The target is a BaiN-like insert domain-containing protein from Flavobacteriaceae.

Target sequence: MIATGSNPKIWKLLESLGHTVAQPVPSLFTFNIKDDRIIDIPGVVALNVEVTVVDTNLWSEGPLLITHWGMSAPAILKLSAFGAIELAKRDYKFAIEVNFIRQDFDTCMDALKTLKLDLAKKTVFKSTQFDLPKRLWHKLVLASQMAEDTRWADLNKVQLEALAGQLTAATFHVDGKSTFKEEFVTAGGVNLKEVNFKTFESKKHENLYFAGGEVLNIDAVTGGFNFQNAWTSGFIVSKAITGLG

Starting binder sequence: DEEDEEEIRNMEKFMAEMMKFLEELGNELGVPPRFVRRMMEKMKEKMKAFKKAKESGKDLEEFEEMVIEFMDKFLELLIFLILMEFLREELQ

Here is the predicted structure of the unmutated complex.
């Protein structure tokens, strides 16, 4: 079973080789999110998050990278691969819950109550906790209905619960996906019959290799081919996930 | 400050783990060593620029842009590896 993109040339090539082409769905995509907690901090890495797609059994763990348009990195890419069919059924509109600190709500509440006593005279905003990136901590604190000058001693139960929720079960709304060069396009590119697939060497240009988008012009000519067969891609990504941790 | 330096170290650790993953995936898929080496050279160029920025005392925002560019290249190479494996399986 083969997944293809929207490029008719690649699909027809695969069919000419005798393959039946199944309905494609994308995999290995990033999540588009517009949210005040992340919009101004692209490049921030949270090394050990847990992400769950709300109302599903899909979850992942690993590093999370905040991007200009949302979220990326293994925690997101795993979900996009294992959940490719499910997320496509939702038209790429769904909610996720992010646990930034790998603690449950009650454990986090106990830690925050201790910090309320230990850091009583300090502001919550300037007292970054849980080894989080400072700018992410700032965003999560402000999202917990606190001011920059709110002191730990002055937190009430509602504010403590709001902060614990932001740390352990922050809800983000995904509205769309971004794939890097969503489609593989062969327009103006190399004929696949001219490639030695065991060595990836050009049959016409001795010692020329096809590697990355540069060799196949994936950076310059991309489209028409979605590298998604949900079953095949999920298997390959699953084999690789043990190396990501 | 100390928190900025820790974030930069976390970014560097993250980038190193991604490079290791990509190299191991290429080797596991049986990609010729010279091909894996070329991919790693492209990623190492990004890492080298990152390390030079550390020595120069650049602003945190500049490192954030470098991490995003690194991830763009990583995703490009990851998709390429999966394409090659997908085509190899289908042409057997």
């Amino acid at each position: 079973m083969i997944a293809t993109g929207s490029n008719p040339k690649i699909w027809k090539l695969l069919e000419s080789l005798g393959h039946t082409v199944a309905q494609p769905v994308p995999s290995l995509f990033t999540f588009n999110i517009k949210d005040d907690r992340i919009i101004d901090i692209p490049g921030v890495v949270a090394l050990n998050v847990e992400v769950t797609v709300v109302d599903t059994n899909l979850w992942s763990e690993g590093p999370l990278l905040i991007t200009h348009w949302g979220m990326s990195a293994p925690a997101i890419l795993k979900l996009s691969a294992f959940g490719a069919i499910e997320l496509a059924k939702r038209d790429y509109k769904f909610a996720i819950e992010v646990n930034f600190i790998r603690q449950d709500f009650d454990t986090c509440m106990d830690a925050l109550k201790t910090l309320k006593l230990d850091l009583a005279k300090k502001t919550v905003f300037k007292s970054t906790q849980f080894d989080l990136p400072k700018r992410l901590w700032h965003k999560l604190v402000l999202a917990s209905q606190m001011a920059e000058d709110t002191r730990w001693a002055d937190l009430n139960k509602v504010q403590l619960e709001a902060l614990a929720g932001q740390l352990t079960a922050a809800t983000f709304h995904v509205d769309g996906k971004s794939t890097f060069k969503e489609e593989f396009v062969t327009a103006g590119g190399v004929n696949l019959k001219e490639v030695n697939f065991k060595t990836f060497e050009s049959k016409k240009h001795e010692n020329l290799y096809f590697a990355g988008g540069e060799v196949l012009n994936i950076d310059a000519v991309t489209g028409g081919f979605n590298f998604q067969n949900a079953w095949t891609s999920g298997f390959i990504v699953s084999k690789a996930i043990t190396g990501l941790g | 400050d100390e928190e900025d330096e820790e974030e930069i170290r976390n970014m560097e650790k993250f980038m190193a783990e991604m490079m290791k993953f990509l190299e191991e995936l290429g080797n596991e898929l049986g990609v010729p060593p010279r091909f894996v080496r070329r991919m790693m050279e492209k990623m190492k160029e990004k890492m080298k620029a990152f390390k030079k920025a550390k020595e120069s005392g650049k602003d945190l925002e500049e490192f954030e842009e470098m991490v995003i560019e690194f991830m763009d290249k990583f995703l490009e190479l990851l998709i390429f590896l999966i394409l090659m494996e997908f085509l190899r399986e289908e042409l057997q």

All structures and outcomes here are computed predictions, and none has been confirmed by experiment.

What does N10Y/L75R/M84E do to the starting binder? N10, in helix 1, rests on the target's L47, while in helix 3, L75 lies against target L77 and F180, and M84 against target F200. The changes are predicted to diminish binding, so the start remains the incumbent. In a different pose, Y10 reaches the target's D131 backbone, R75 turns to target L28, and E84 finds no lasting partner. Putting charges on hydrophobic patches is a plausible cost, though no change is tested alone.

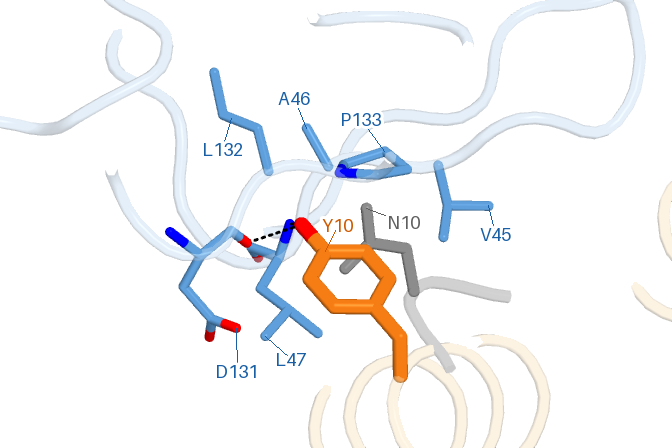
N10Y near target V45, L47, D131 and P133, with the old binder laid onto the new pose, the old side chain gray, the new one orange and target residues blue. Each close-up shows one of several predicted models, with close polar atoms joined by dashes; the text goes by what most predictions agree on, which may be fewer bonds.

How does E6H/E17M/E64D fare? In helix 1, E6 sits near the target's like-charged D131, and E17 has no regular partner. E64, in helix 3, touches target P42 and G43 and forms a salt bridge with R135. This design is a far better predicted binder and becomes the incumbent. H6 hydrogen-bonds to target D131, M17 meets target P63, and the shorter D64 keeps the salt bridge. Relieved repulsion and added hydrophobic contact probably help, but their shares cannot be separated.

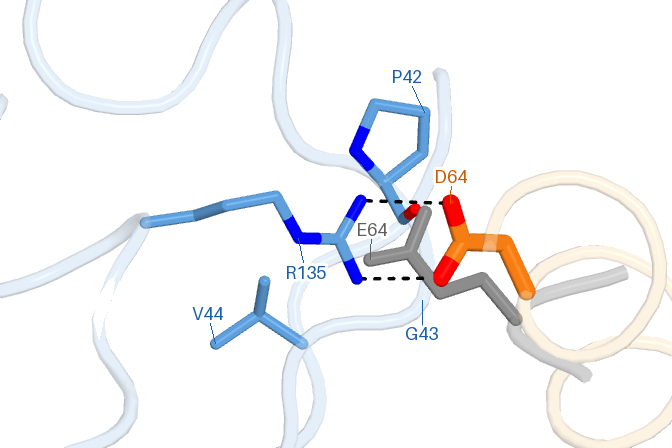
E64D with target P42, G43, V44 and R135.

What about F14L/I82L? F14, in helix 1, covers the target's V45, P63 and A73, and I82, in helix 3, touches target A240. The pair is predicted to boost binding, making this the new incumbent. The pose shifts: L14 keeps the same partners, L82 adds target I236, and binder N10 gains a hydrogen bond to the target's V45 backbone. The leucines may let the helices settle more snugly, though either could be responsible.

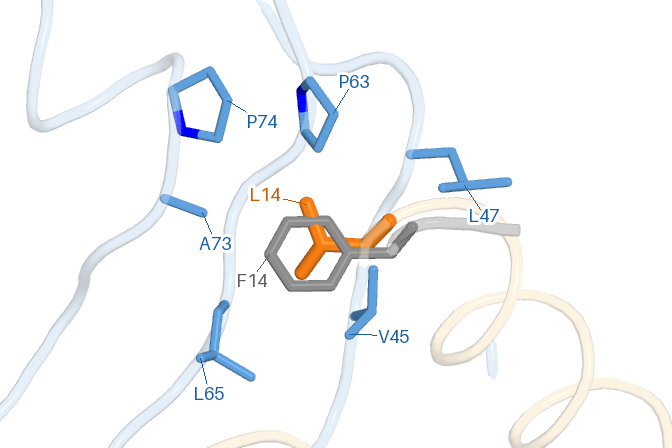
F14L with target V45, P63, A73 and P74.

How do the polar groups of M11Q/L83Y/F86Y affect things? M11 only grazes the target's G43, V45 and R135. L83 sits among target F225, F227 and W231, and F86 lies on target W231 and I236. Predicted binding is about level, and the incumbent stays. Q11 hydrogen-bonds to the target's G43 backbone, but in the shifted pose both tyrosines lose target W231. Gains and losses may cancel.

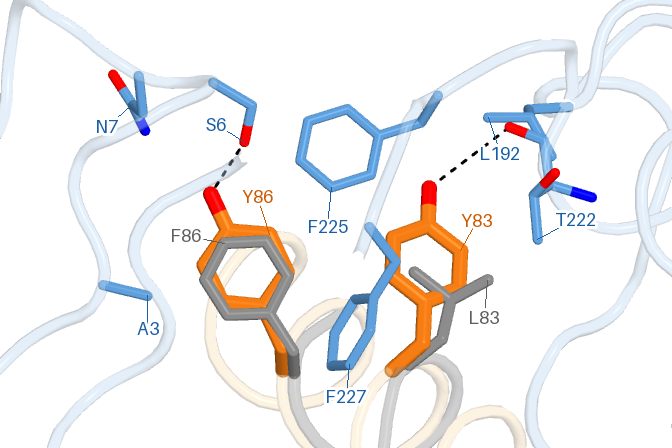
L83Y/F86Y with target L192, T222, F225 and F227.

What happens with M71H/D72E, in helix 3? M71 contacts the target's L65 and A73, while D72 just brushes target F180. The design is neither a better nor a poorer predicted binder and is set aside. H71 keeps those neighbors and hydrogen-bonds to target S72, and the longer E72 reaches target F180. Binder M18 loses target P74 and L244, which may offset the additions.

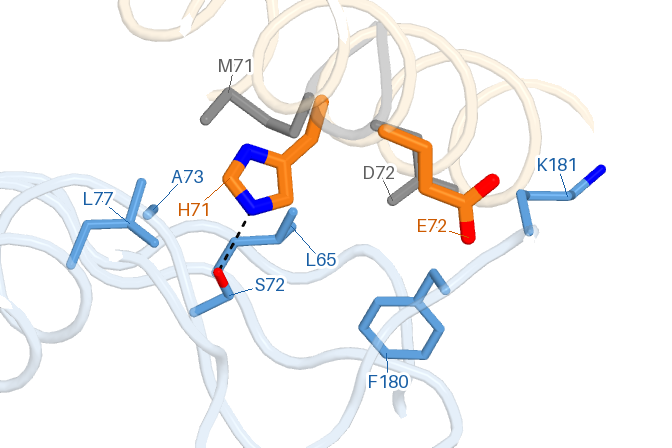
M71H/D72E with target L65, S72, A73 and F180.

And if two earlier changes join another, as M11Q/L29F/M71H? In the incumbent, M11 skims the target's G43, V45 and R135, L29 leans on target K239, and M71 meets target L65 and A73. Again predicted binding hardly moves. Q11 and H71 repeat their hydrogen bonds to target G43 and S72, while F29 only brushes target I236 and A240. The new bonds may merely repay the cost of taking polar groups out of water.

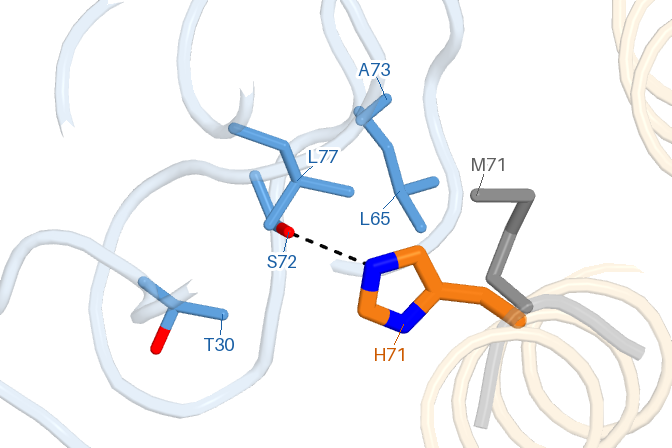
M71H with target L65, S72, A73 and L77.

Where does E3R/F80Q lead? E3, near the binder's N-terminus, forms a salt bridge with the target's K134, and F80, in helix 3, lies on target V215, L216 and I218. The changes leave predicted binding much as it was and are not kept. Neither R3 nor Q80 holds on to the target. Both original contacts seem dispensable, although the structure does not show why losing them costs so little.

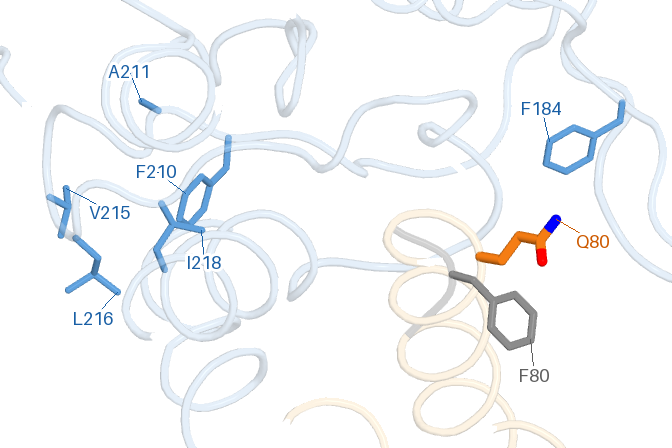
F80Q with target V215, L216 and I218.

What comes of D64M/E76Y/I79Y, all in helix 3? D64 pairs with the target's R135, E76 touches target F180 near the like-charged E182, and I79 also touches F180. The result is a poorer predicted binder than the incumbent. M64 still lies by target R135 but cannot form a salt bridge. Y76 adds target T222, and Y79 adds target L28 and F184, while binder F35, M71 and L87 lose contacts. The missing charge pair or the extra bulk could be the cause.

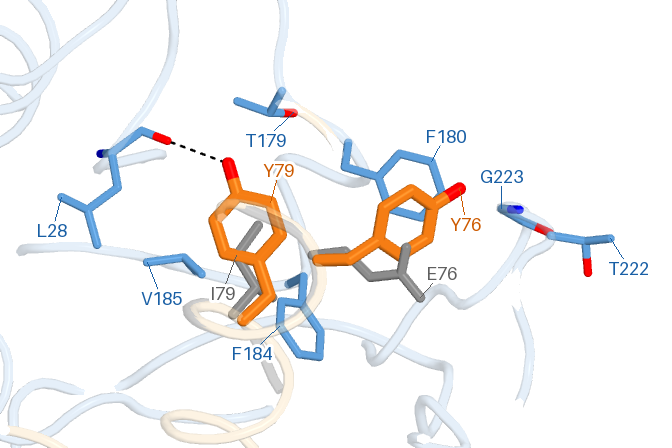
I79Y/E76Y with target L28, F180, F184 and T222, the old binder laid onto the new pose.

How does the hydrophobic exchange L75M/L78F turn out? L75 rests on the target's L77 and F180, and L78 on target L28. Predicted binding is essentially unchanged, so the incumbent stands. The pose shifts, with M75 keeping its partners and adding target L28, and F78 extending to target I241. Binder L25 and P32 lose contacts, perhaps balancing this. Unlike arginine, methionine preserves the nonpolar character of position 75.

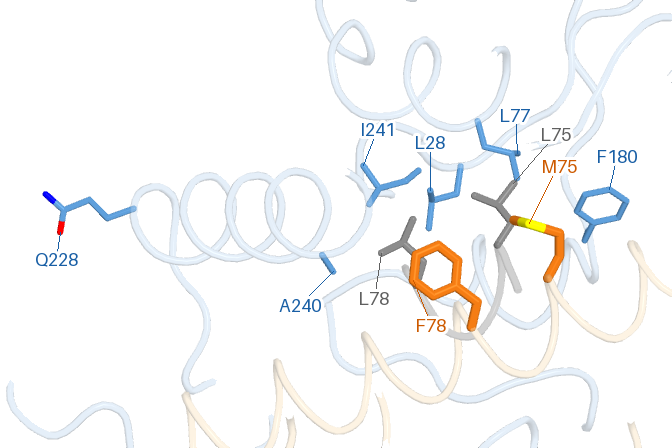
L75M/L78F with target L28, L77, F180 and I241.

What is the effect of F21Y/L78M? F21, in helix 1, lies along the target's A240, G243 and L244, and L78 touches target L28. This design ties with the incumbent as a predicted binder and is not adopted. In a shifted pose, Y21 hydrogen-bonds to the target's L244 backbone but leaves A240, which M78 now touches. The binder seems to cover the same patch in another way.

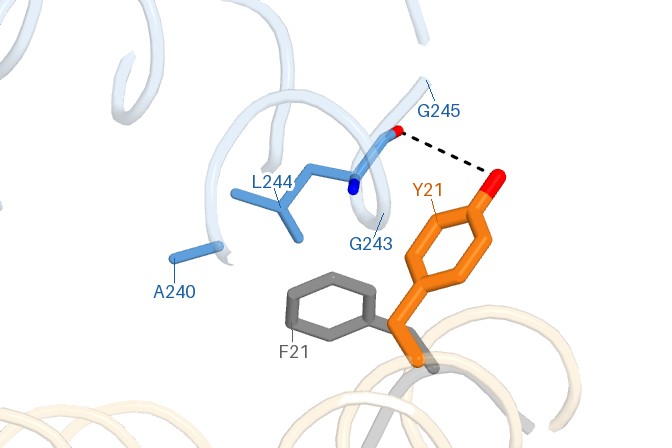
F21Y with target A240, G243, L244 and G245.

What follows from I68T/L91Y? I68, in helix 3, sits against the target's P42 and G43, and L91, near the binder's C-terminus, against target F197. Together the changes are predicted to diminish binding and are dropped. Y91 retains target F197, but T68 makes only glancing contact with target G43 and L65. The smaller, more polar threonine is the likelier culprit, though it is not isolated.

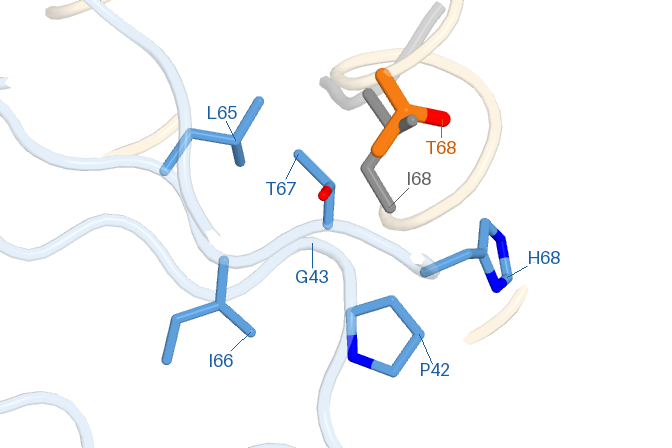
I68T with target P42, G43 and L65.

How does K42Q/L83V compare? K42, in helix 2, has no persistent partner in the incumbent, while L83 nestles among the target's F225, F227 and W231. No clear difference in binding is predicted, and the incumbent remains. Q42 meets target E214, and V83 gives up target F225 but keeps the other rings. Given the earlier tyrosine design, position 83 appears tolerant of different sizes.

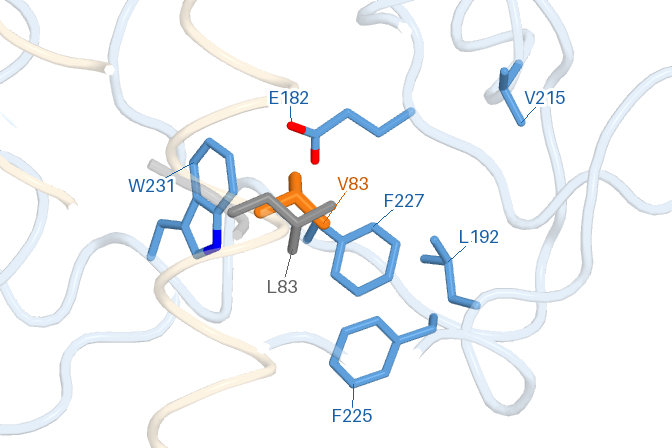
L83V with target F225, F227 and W231.

What does the neighboring pair I79L/F80M do? I79 touches the target's F180, and F80 spans target V215, L216 and I218. Predicted binding holds about steady, and neither change is carried forward. As the pose shifts, L79 moves to target L28 and M80 has no consistent contact. As with glutamine, this suggests that the ring at position 80 contributes little.

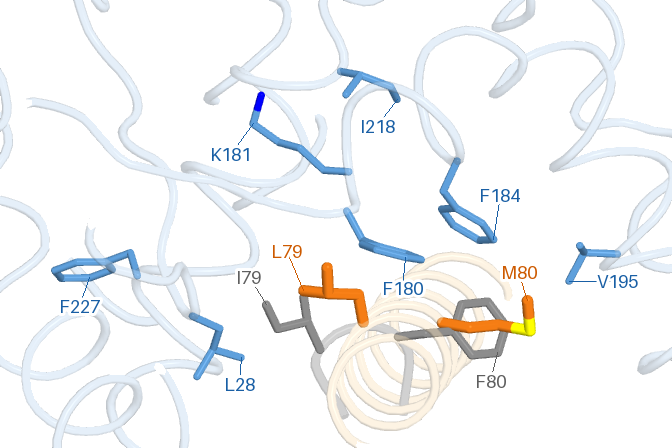
I79L/F80M with target L28, F180 and I218.

And F80L/E89R? F80 again starts on the target's V215, L216 and I218, while E89, late in helix 3, lies against target I236. The design is a comparable predicted binder and does not replace the incumbent. L80 keeps only target L216, and R89 stays on target I236. That contact probably uses the side chain's carbon stem, which would explain why reversing the charge is tolerated.

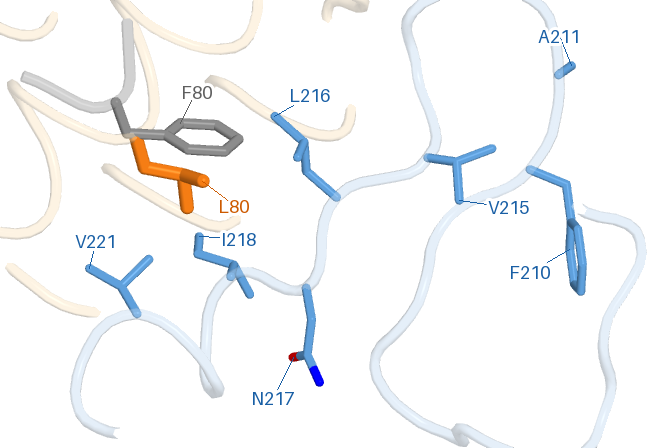
F80L with target V215, L216 and I218.

What does E7N/L75Q/R88S bring? E7, in helix 1, hydrogen-bonds to the backbone of the target's K134 and R135 and forms a salt bridge with R135. L75 lies on target L77 and F180, and R88 on target F197. These changes are predicted to diminish binding, so the incumbent stays. The pose shifts, N7 turns to the backbone of target G43 and V45, Q75 loses target F180, and S88 disengages. Any of these losses could matter, but this is another decline with a polar residue at position 75.

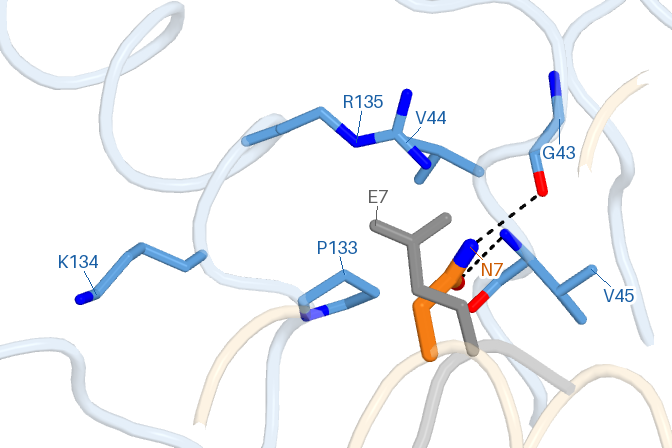
E7N with target G43, V45, K134 and R135.

How does I79R/M84F play out? I79 contacts the target's F180, and M84 lies against target F197 and F200. Binding is predicted to stay about the same, and the changes are not kept. R79 hydrogen-bonds to the target's L28 backbone and runs along target F180, F227 and W231, while F84 keeps both aromatic partners. Arginine can lie favorably against rings, and phenylalanine, unlike the earlier glutamate, keeps position 84 hydrophobic, which may explain the tolerance.

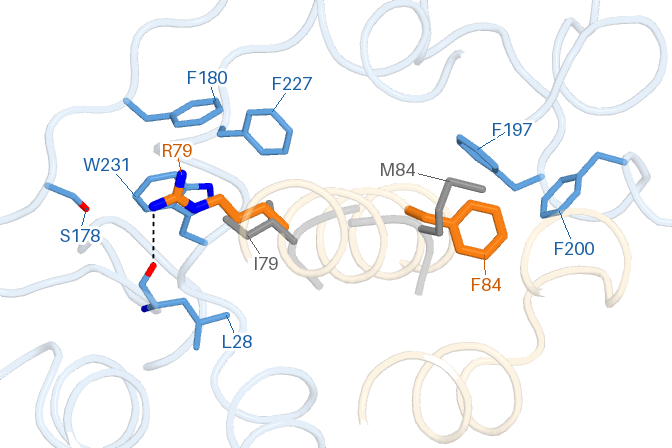
I79R/M84F with target L28, F180, F197, F200, F227 and W231.

What do the tryptophans of L29W/E85W do? L29, in helix 1, touches the target's K239, and E85, in helix 3, touches target I236. They neither boost nor diminish predicted binding appreciably, leaving the incumbent in place. W29 moves to target A240 and W85 stays on target I236, which binder L82 loses. The large rings appear to redistribute contact without extending it much.

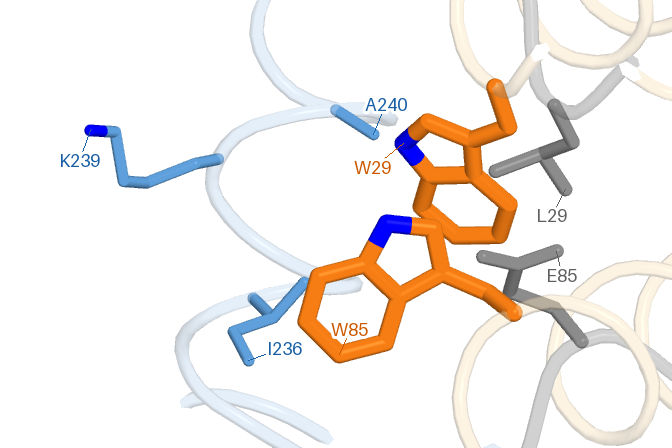
L29W/E85W with target I236, K239 and A240.

What results from N10R/R38L/F74Y? N10 hydrogen-bonds to the target's V45 backbone and touches V45 and L47. R38, in helix 2, has no regular partner, and F74, in helix 3, just grazes target L77 and L244. The design is a poorer predicted binder and is discarded. L38 and Y74 make no lasting contact. In a shifted pose, R10 gains a salt bridge and a backbone hydrogen bond with target D131, but its own bond to target V45 and binder H6's bond to the D131 backbone disappear. Like Y10 earlier, a large residue here may displace helix 1, though neither is tested alone.

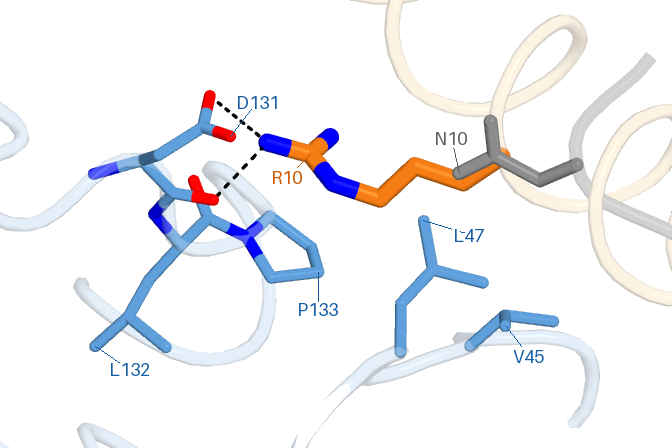
N10R with target V45, L47, D131 and P133.

Which design is best overall? It is the one carrying E6H/F14L/E17M/E64D/I82L, a far better predicted binder than the start, with a confidently modelled interface.

Final binder sequence: DEEDEHEIRNMEKLMAMMMKFLEELGNELGVPPRFVRRMMEKMKEKMKAFKKAKESGKDLEEFDEMVIEFMDKFLELLIFLLLMEFLREELQ

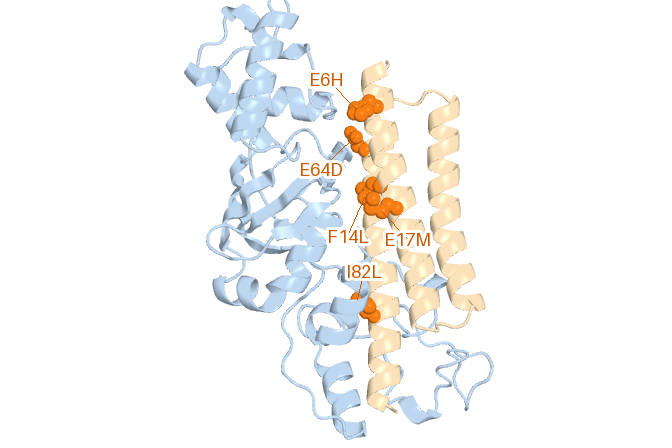
The whole final complex, with the target pale blue, the binder pale orange and side chains that differ from the start as orange spheres.

What does this target want from a binder? The predictions favor helices 1 and 3 carrying the interface, bearing in mind that every change was judged alongside others. Around the target's D131 to R135, they favor histidine over glutamate at binder position 6, and acids at 7 and 64 to pair with target R135. A compact asparagine at 10 suits the target's V45 backbone.

Elsewhere they mostly favor hydrophobic side chains: leucine at 14 and methionine at 17 by target P63, isoleucine at 68 on target P42 and G43, leucine or methionine at 75 on target L77 and F180, leucine at 82 by target I236 and A240, and methionine or phenylalanine at 84 on target F197 and F200. Binder positions 29, 71, 78, 80, 83 and 89 accept substitutes without predicted gain.

The poorer predicted binders suggest avoiding bulky residues at 10, polar ones at 68, 75 and 84, and loss of the acids at 7 and 64. An added hydrogen bond or a larger ring does not reliably boost predicted binding.